Shaping a helical minibinder against XisI

The site on the cyanobacterial protein XisI posed a problem of mixed chemistry. Basic and acidic side chains, exposed backbone groups and a patch of histidines and nonpolar residues lay close together, and a 74-residue minibinder had to accommodate them with two helices. All structures and binding effects described here were computed, not measured in a laboratory.

Target sequence: METFTGVTNCSTALLQILKNYCNILNRHKNNSINNTVISKIIVSDDKTRYLVIREGWKDTQRIHSLIFDAEIRNNKIWLHHDGLDYGITEELLAAGIPKEQIVLAFHPPHIRQHTGYGIS

Starting binder: NKEEIFEDFKKKAREKFKGVKFTPDNLYKKAKEAFKELFPEVKKETGDENFLYKNRDRFWTEALEIAIEVREAQ

Predicted starting complex, target first:
């Protein structure tokens, strides 16, 4: 059975997906007057934790949110927070990451068993 | 108030799932398709970007919980 290899494939796929989302989010900010909001990827030194922070001002509203939080651990992607509108699981699957290597950690345990993704 | 937004979303999700035939194999997919239709309405109604990003996972989890309830009632 052929499978995708470990941390490097997960990290590459995740980072590329997040870069694409940030590019999209940052382009669309220019369609709003008085909008300084930007989305940035933050990666831990050991390349195992991937955050997206969105911050700035939209008119008079302060924007400051953690919109994504994933951890690469034991050859799996642990999605601790996925605040993107439709999530990134479909993009991860399209990049060749098997469902069992994706843990939807933001779901409580009794929900995870209904998803077809990894449990832990 | 924020909890009313969650309760309204759950009411809309339950209405969307009314009469839907869920199986273990299709539940996640059907719930996600419904979520894709419902969540934009929440965005339109609140306008609070911080709240939406912070809670997207909660809205999604709640939609799944309702789909599971509907299946179990069948």

The binder's second helix presented Y28, K32, K36 and K43, while its third ran across the site from E49 to R71. Each step mutated the best design so far and was compared with it. Residues belong to the binder unless labelled as the target's.

Step 1. K43Y+D57F made predicted binding much weaker. K43 had formed a salt bridge with target D85, and D57 had hydrogen-bonded to target H81 and the backbone of target D82. Neither aromatic replacement could keep that chemistry, but the complex was too uncertain to show where they sat.

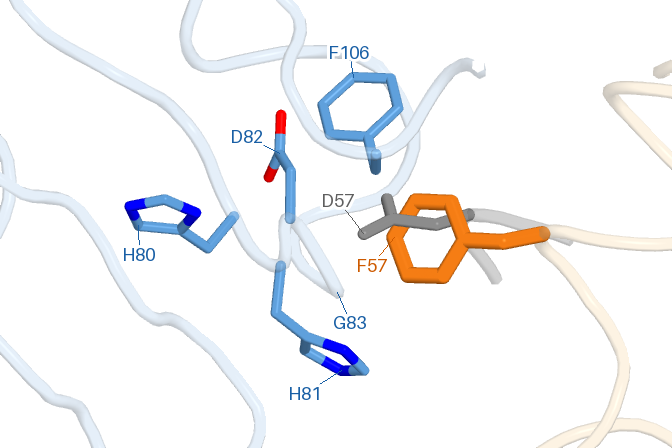
D57F near target H81, D82 and F106, with the old side chain gray, the new one orange and target residues blue. The close-ups each come from a single predicted structure, whose polar contacts are dashed; the discussion ignores those that don't recur across predictions.

Step 2. Y53I+K54A gave a poorer predicted binder. I53 kept the backbone hydrogen bond to target H81 and the packing on target I67, but traded contact with target R54 for target G83. Position 54 only grazed the target either way, so the missing tyrosine ring was the likelier cause.

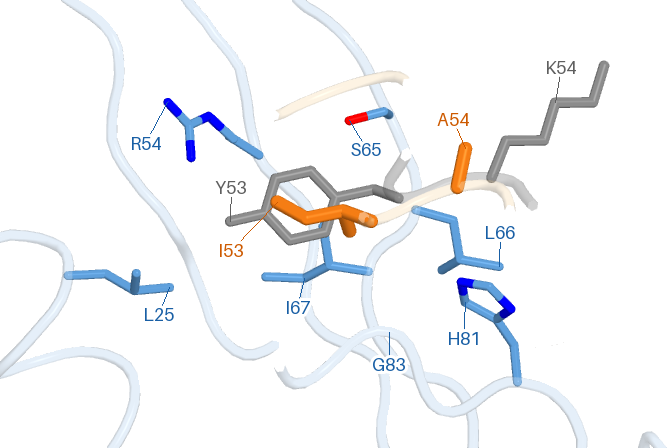
Y53I+K54A with target R54, I67, H81 and G83.

Step 3. With Y28F+N50Y, predicted binding was far weaker. Y28 had rested against target L104, T115 and Y117, and N50 had hydrogen-bonded to target S65 and the backbone of target R62. A bulky ring may have crowded position 50, although no reliable arrangement emerged to support that idea.

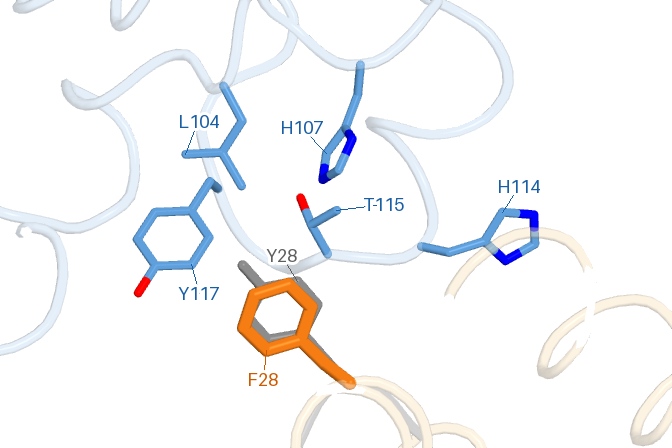
Y28F with target L104, T115 and Y117.

Step 4. L64F+E65I produced a better predicted binder. L64 had touched target H107 and I111, whereas F64 lay against target I111, H114 and T115. Position 65 still met target I111, now with a nonpolar side chain. Both mutations plausibly suited this partly hydrophobic patch, and both were carried forward.

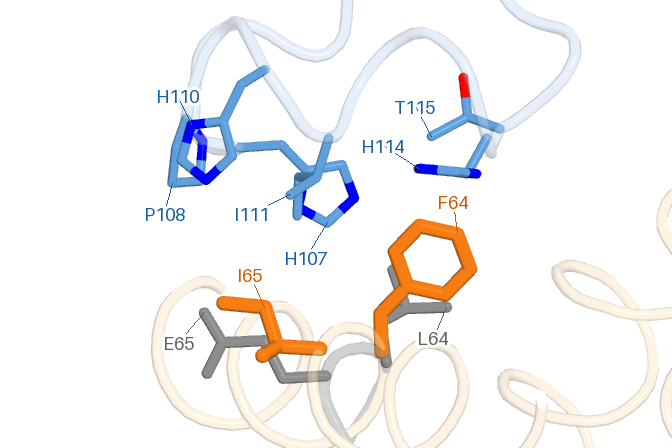
L64F+E65I with target H107, I111, H114 and T115.

Step 5. E49D+I68V left predicted binding essentially unchanged. The shorter D49 lost the glutamate's salt bridges to target R54 and K58, and V68 kept target H114 but no longer reached target I111. These contacts appeared dispensable here, but the pair offered no gain and was not kept.

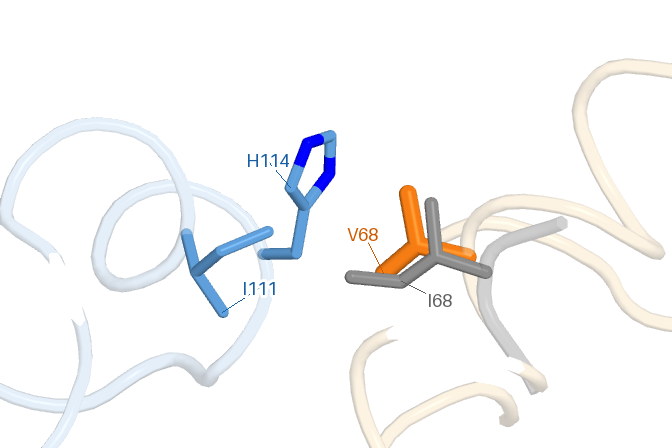
I68V with target I111 and H114.

Step 6. Predicted binding was much weaker after Y28T+I65M. T28 hydrogen-bonded to the backbone of target H114 and still touched target T115, but gave up target L104 and Y117. M65 only brushed target P108 and I111. The new hydrogen bond apparently could not make up for the lost packing.

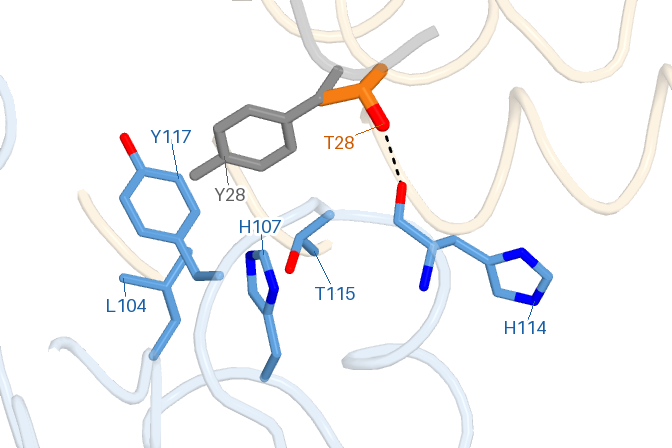
Y28T with target L104, H114, T115 and Y117.

Step 7. D48M alone made a far poorer predicted binder. This loop aspartate had scarcely met target Q61, and methionine found no lasting partner. Nearby, however, E49 lost its salt bridge to target R54, and N50 its hydrogen bond to the target R62 backbone. D48 may have helped position the start of the third helix.

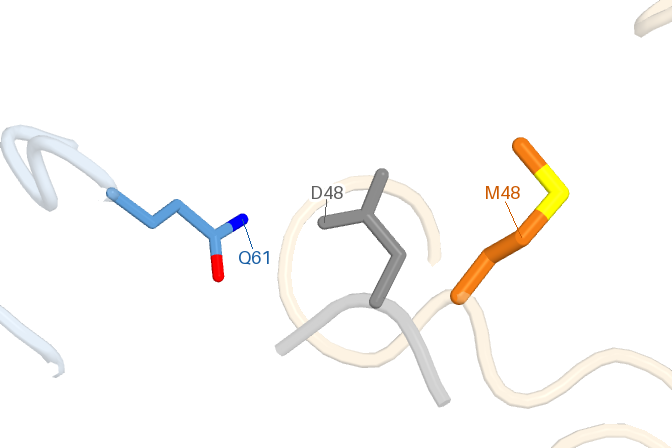
D48M near target Q61.

Step 8. K36L+F39N weakened predicted binding. L36 packed on target Y86 as the lysine had, and position 39 remained marginal to target D85. These local contacts did not explain the result, though E49 and N50 lost some contacts farther away.

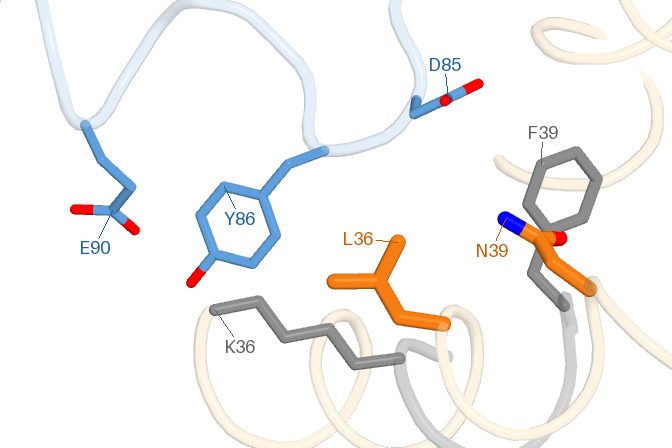
K36L+F39N with target D85, Y86 and E90.

Step 9. E49D+Y53I yielded a poorer predicted binder. D49 again lost the salt bridges, while I53 retained the tyrosine's partners and N50 slipped away from target R62 and I63. Since E49D had been tolerated in step 5, suspicion fell on Y53I, whose smaller side chain may have covered the same partners less fully.

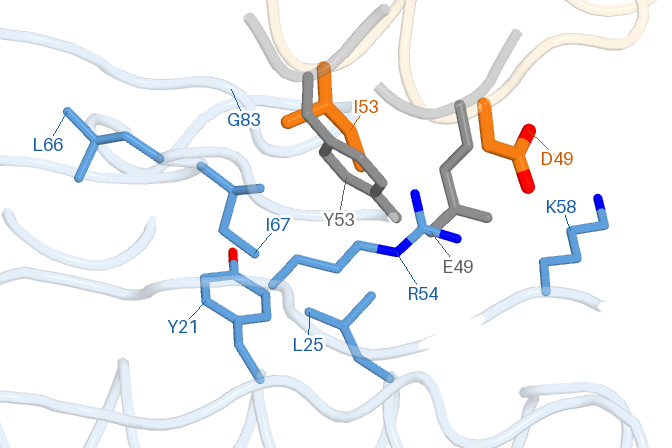
E49D+Y53I with target R54, K58 and I67.

Step 10. With N50E+D57P, predicted binding was stronger. E50 gave up the hydrogen bond to the target R62 backbone but added a salt bridge to target R54, keeping target I63 and S65. P57 lost the hydrogen bond to target H81 and packed against target H81, D82, G83 and F106. Proline often disrupts helices, but here it may have helped by placing a compact, uncharged ring beside the target's acidic D82. Both were kept, with their separate contributions unknown.

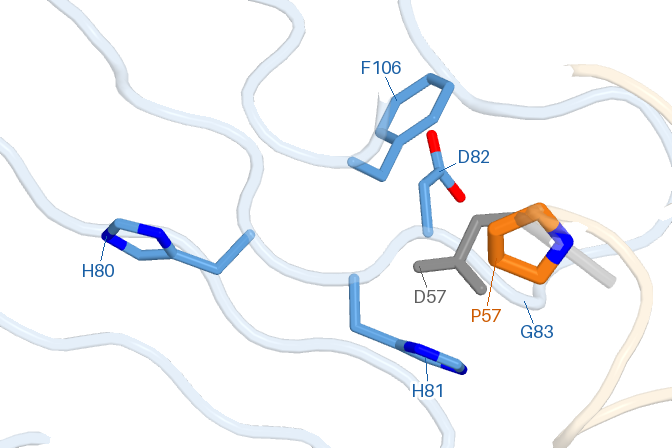
D57P with target H81, D82, G83 and F106.

Step 11. W60H by itself strengthened predicted binding. Histidine packed on target F106 and H107, just as tryptophan had. Elsewhere, L27 reached target H114, Y28 packed on target H107 and K32 formed a salt bridge with target E90, although R56 and I65 lost contacts. The smaller ring perhaps let the second helix settle closer. This became the best design so far.

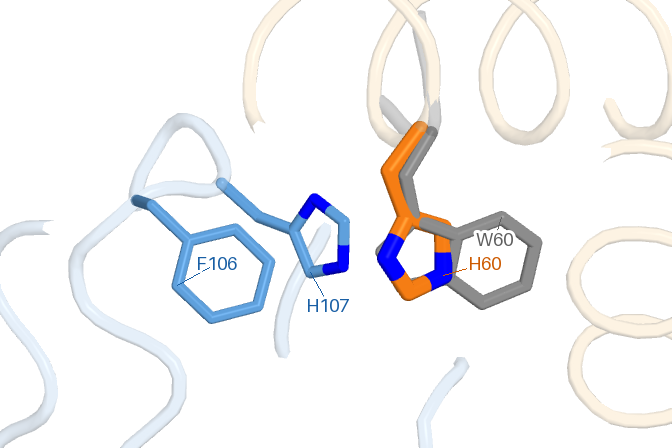
W60H with target F106 and H107.

Step 12. Y28F+F35Y was a poorer predicted binder. F28 still lay against target L104, T115 and Y117, but lost the tyrosine's packing and hydrogen bond with target H107. Position 35 had no persistent target contact in either form, suggesting that the hydroxyl of Y28 mattered.

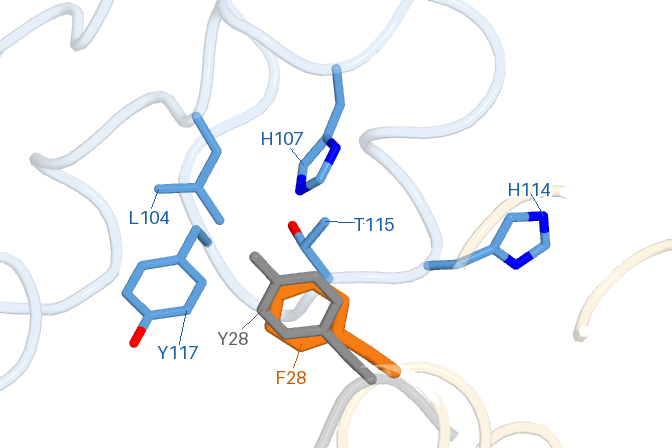
Y28F with target L104, H107, T115 and Y117.

Step 13. Predicted binding became weaker with E50D+F64L. D50 kept target I63 and S65 but lost the salt bridge to target R54. L64 kept target H107 and I111 but lost target H114 and T115. Both smaller side chains seemed to lack reach, and either could have been responsible.

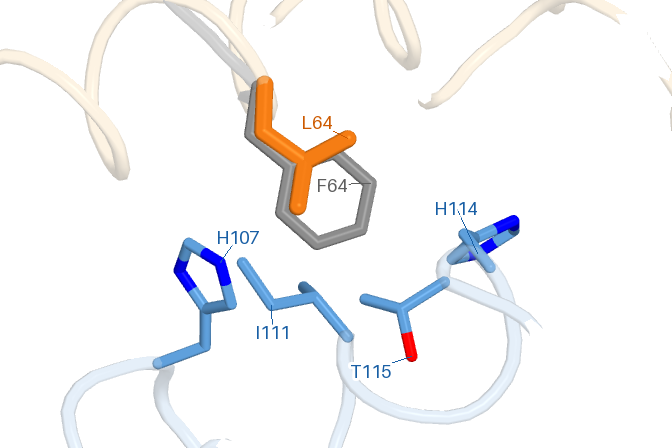
F64L with target H107, I111, H114 and T115.

Step 14. K36R+A63V made predicted binding far weaker. R36 preserved the salt bridge to target E90, and position 63 stayed off the interface. Yet L27 left target H114, and Y28 lost target L104 and its hydrogen bond to target H107, despite new contacts elsewhere. The branched valine may have disturbed the binder's own helix packing.

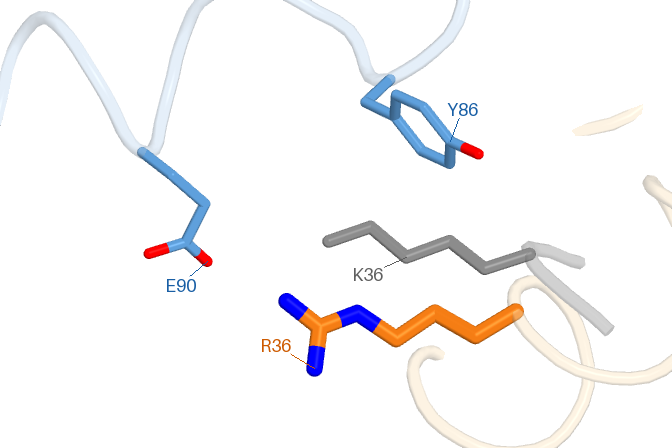
K36R with target Y86 and E90.

Step 15. F39P+F64Y gave a much poorer predicted binder, with no trustworthy model of the complex. F39 had made no sustained target contact, but proline could have distorted the second helix. Tyrosine also added a hydroxyl where F64 had packed on target H107, I111, H114 and T115. The two effects could not be separated.

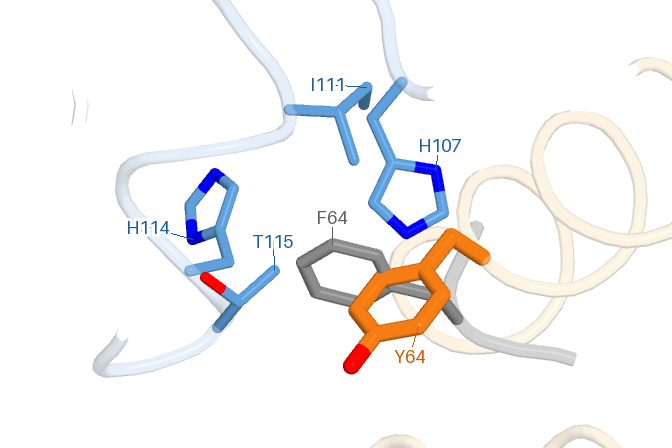
F64Y with target H107, I111, H114 and T115.

Step 16. After E49K+Y53K, predicted binding was much weaker. K49 lost the salt bridges and probably faced repulsion from target R54 and K58. K53 kept the tyrosine's partners, adding a hydrogen bond to target Y21 and a salt bridge to target D85, but it too put positive charge beside target R54.

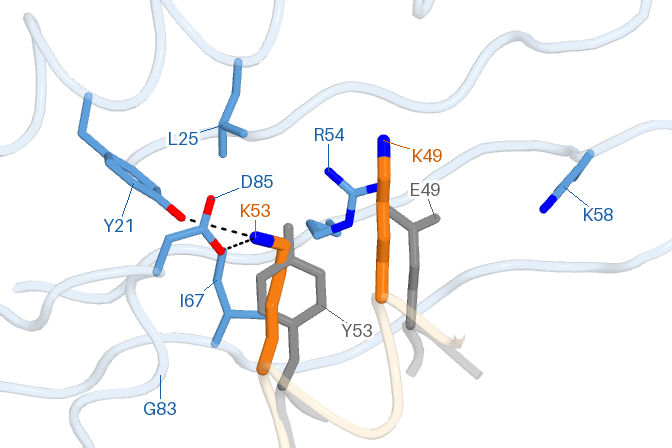
E49K+Y53K with target Y21, R54, K58 and D85.

Step 17. L27Y+P57N resulted in a far poorer predicted binder. Y27 added a hydrogen bond to its packing on target H114, and N57 made one to the target D82 backbone. However, position 57 lost target H81, and H60 lost target F106. Close packing seemed more valuable here than extra hydrogen bonds.

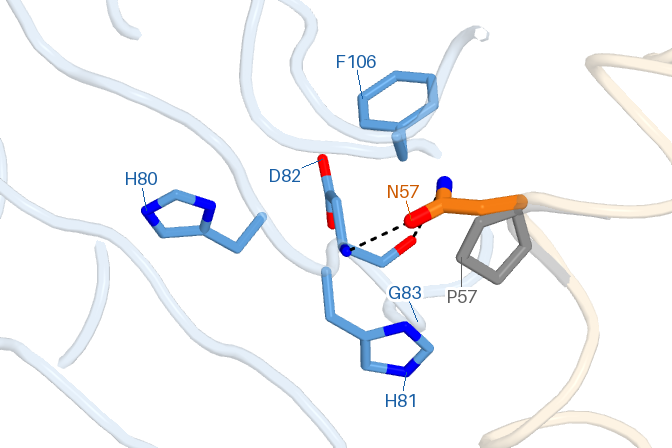
P57N with target H81, D82 and F106.

Step 18. Y28K+F64W greatly weakened predicted binding. Of the tyrosine's partners, K28 retained only target T115. W64 still covered target I111, H114 and T115, but both positions lost target H107, and K32 lost its salt bridge to target E90. The flexible lysine was probably a poor substitute for a ring, leaving tryptophan's own effect unclear.

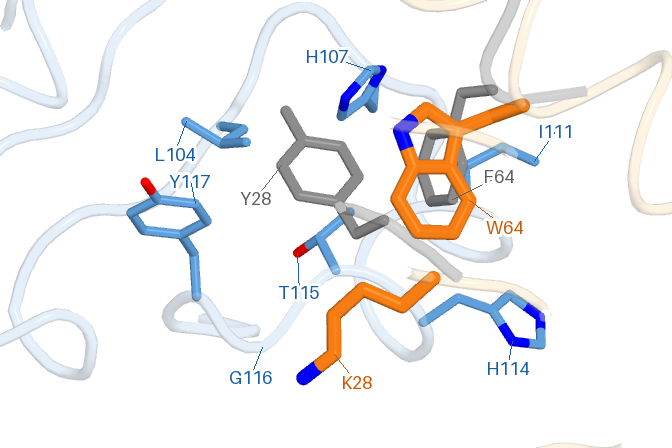
Y28K+F64W with target L104, H107, I111, T115 and Y117.

The best design overall came from step 11 and carried N50E+D57P+W60H+L64F+E65I. It was a far better predicted binder than the starting design, with a confidently modelled interface.

Final binder: NKEEIFEDFKKKAREKFKGVKFTPDNLYKKAKEAFKELFPEVKKETGDEEFLYKNRPRFHTEAFIIAIEVREAQ

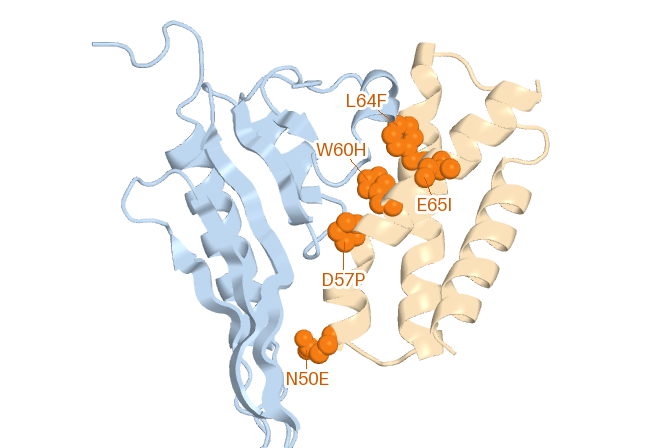
The whole final complex, with the target pale blue, the binder pale orange and side chains that differ from the start as orange spheres.

For this target, the predictions favored well-fitted rings across the interface. These were tyrosine at 28, packing on target L104, T115 and Y117 and hydrogen-bonding to target H107; tyrosine at 53, over target R54 and I67; proline at 57 and histidine at 60, beside target F106; and phenylalanine at 64, against target I111 and H114. Among these, only the preference at 60 was tested alone. L27, R56, T61 and I68 supplied supporting contacts that were never varied singly.

The preferred charges complemented the target's own: glutamate at 50 reaching target R54, and lysines at 32 and 36 facing target E90. Position 49 tolerated a shorter acid in one pairing. The predictions argued against positive charge at 49 and 53, replacing Y28, bulky rings at 50 or 57, and giving up packing for hydrogen bonds. They also urged caution at D48, and less directly at F39 and A63, which had little or no target contact but may have held the binding helices in place.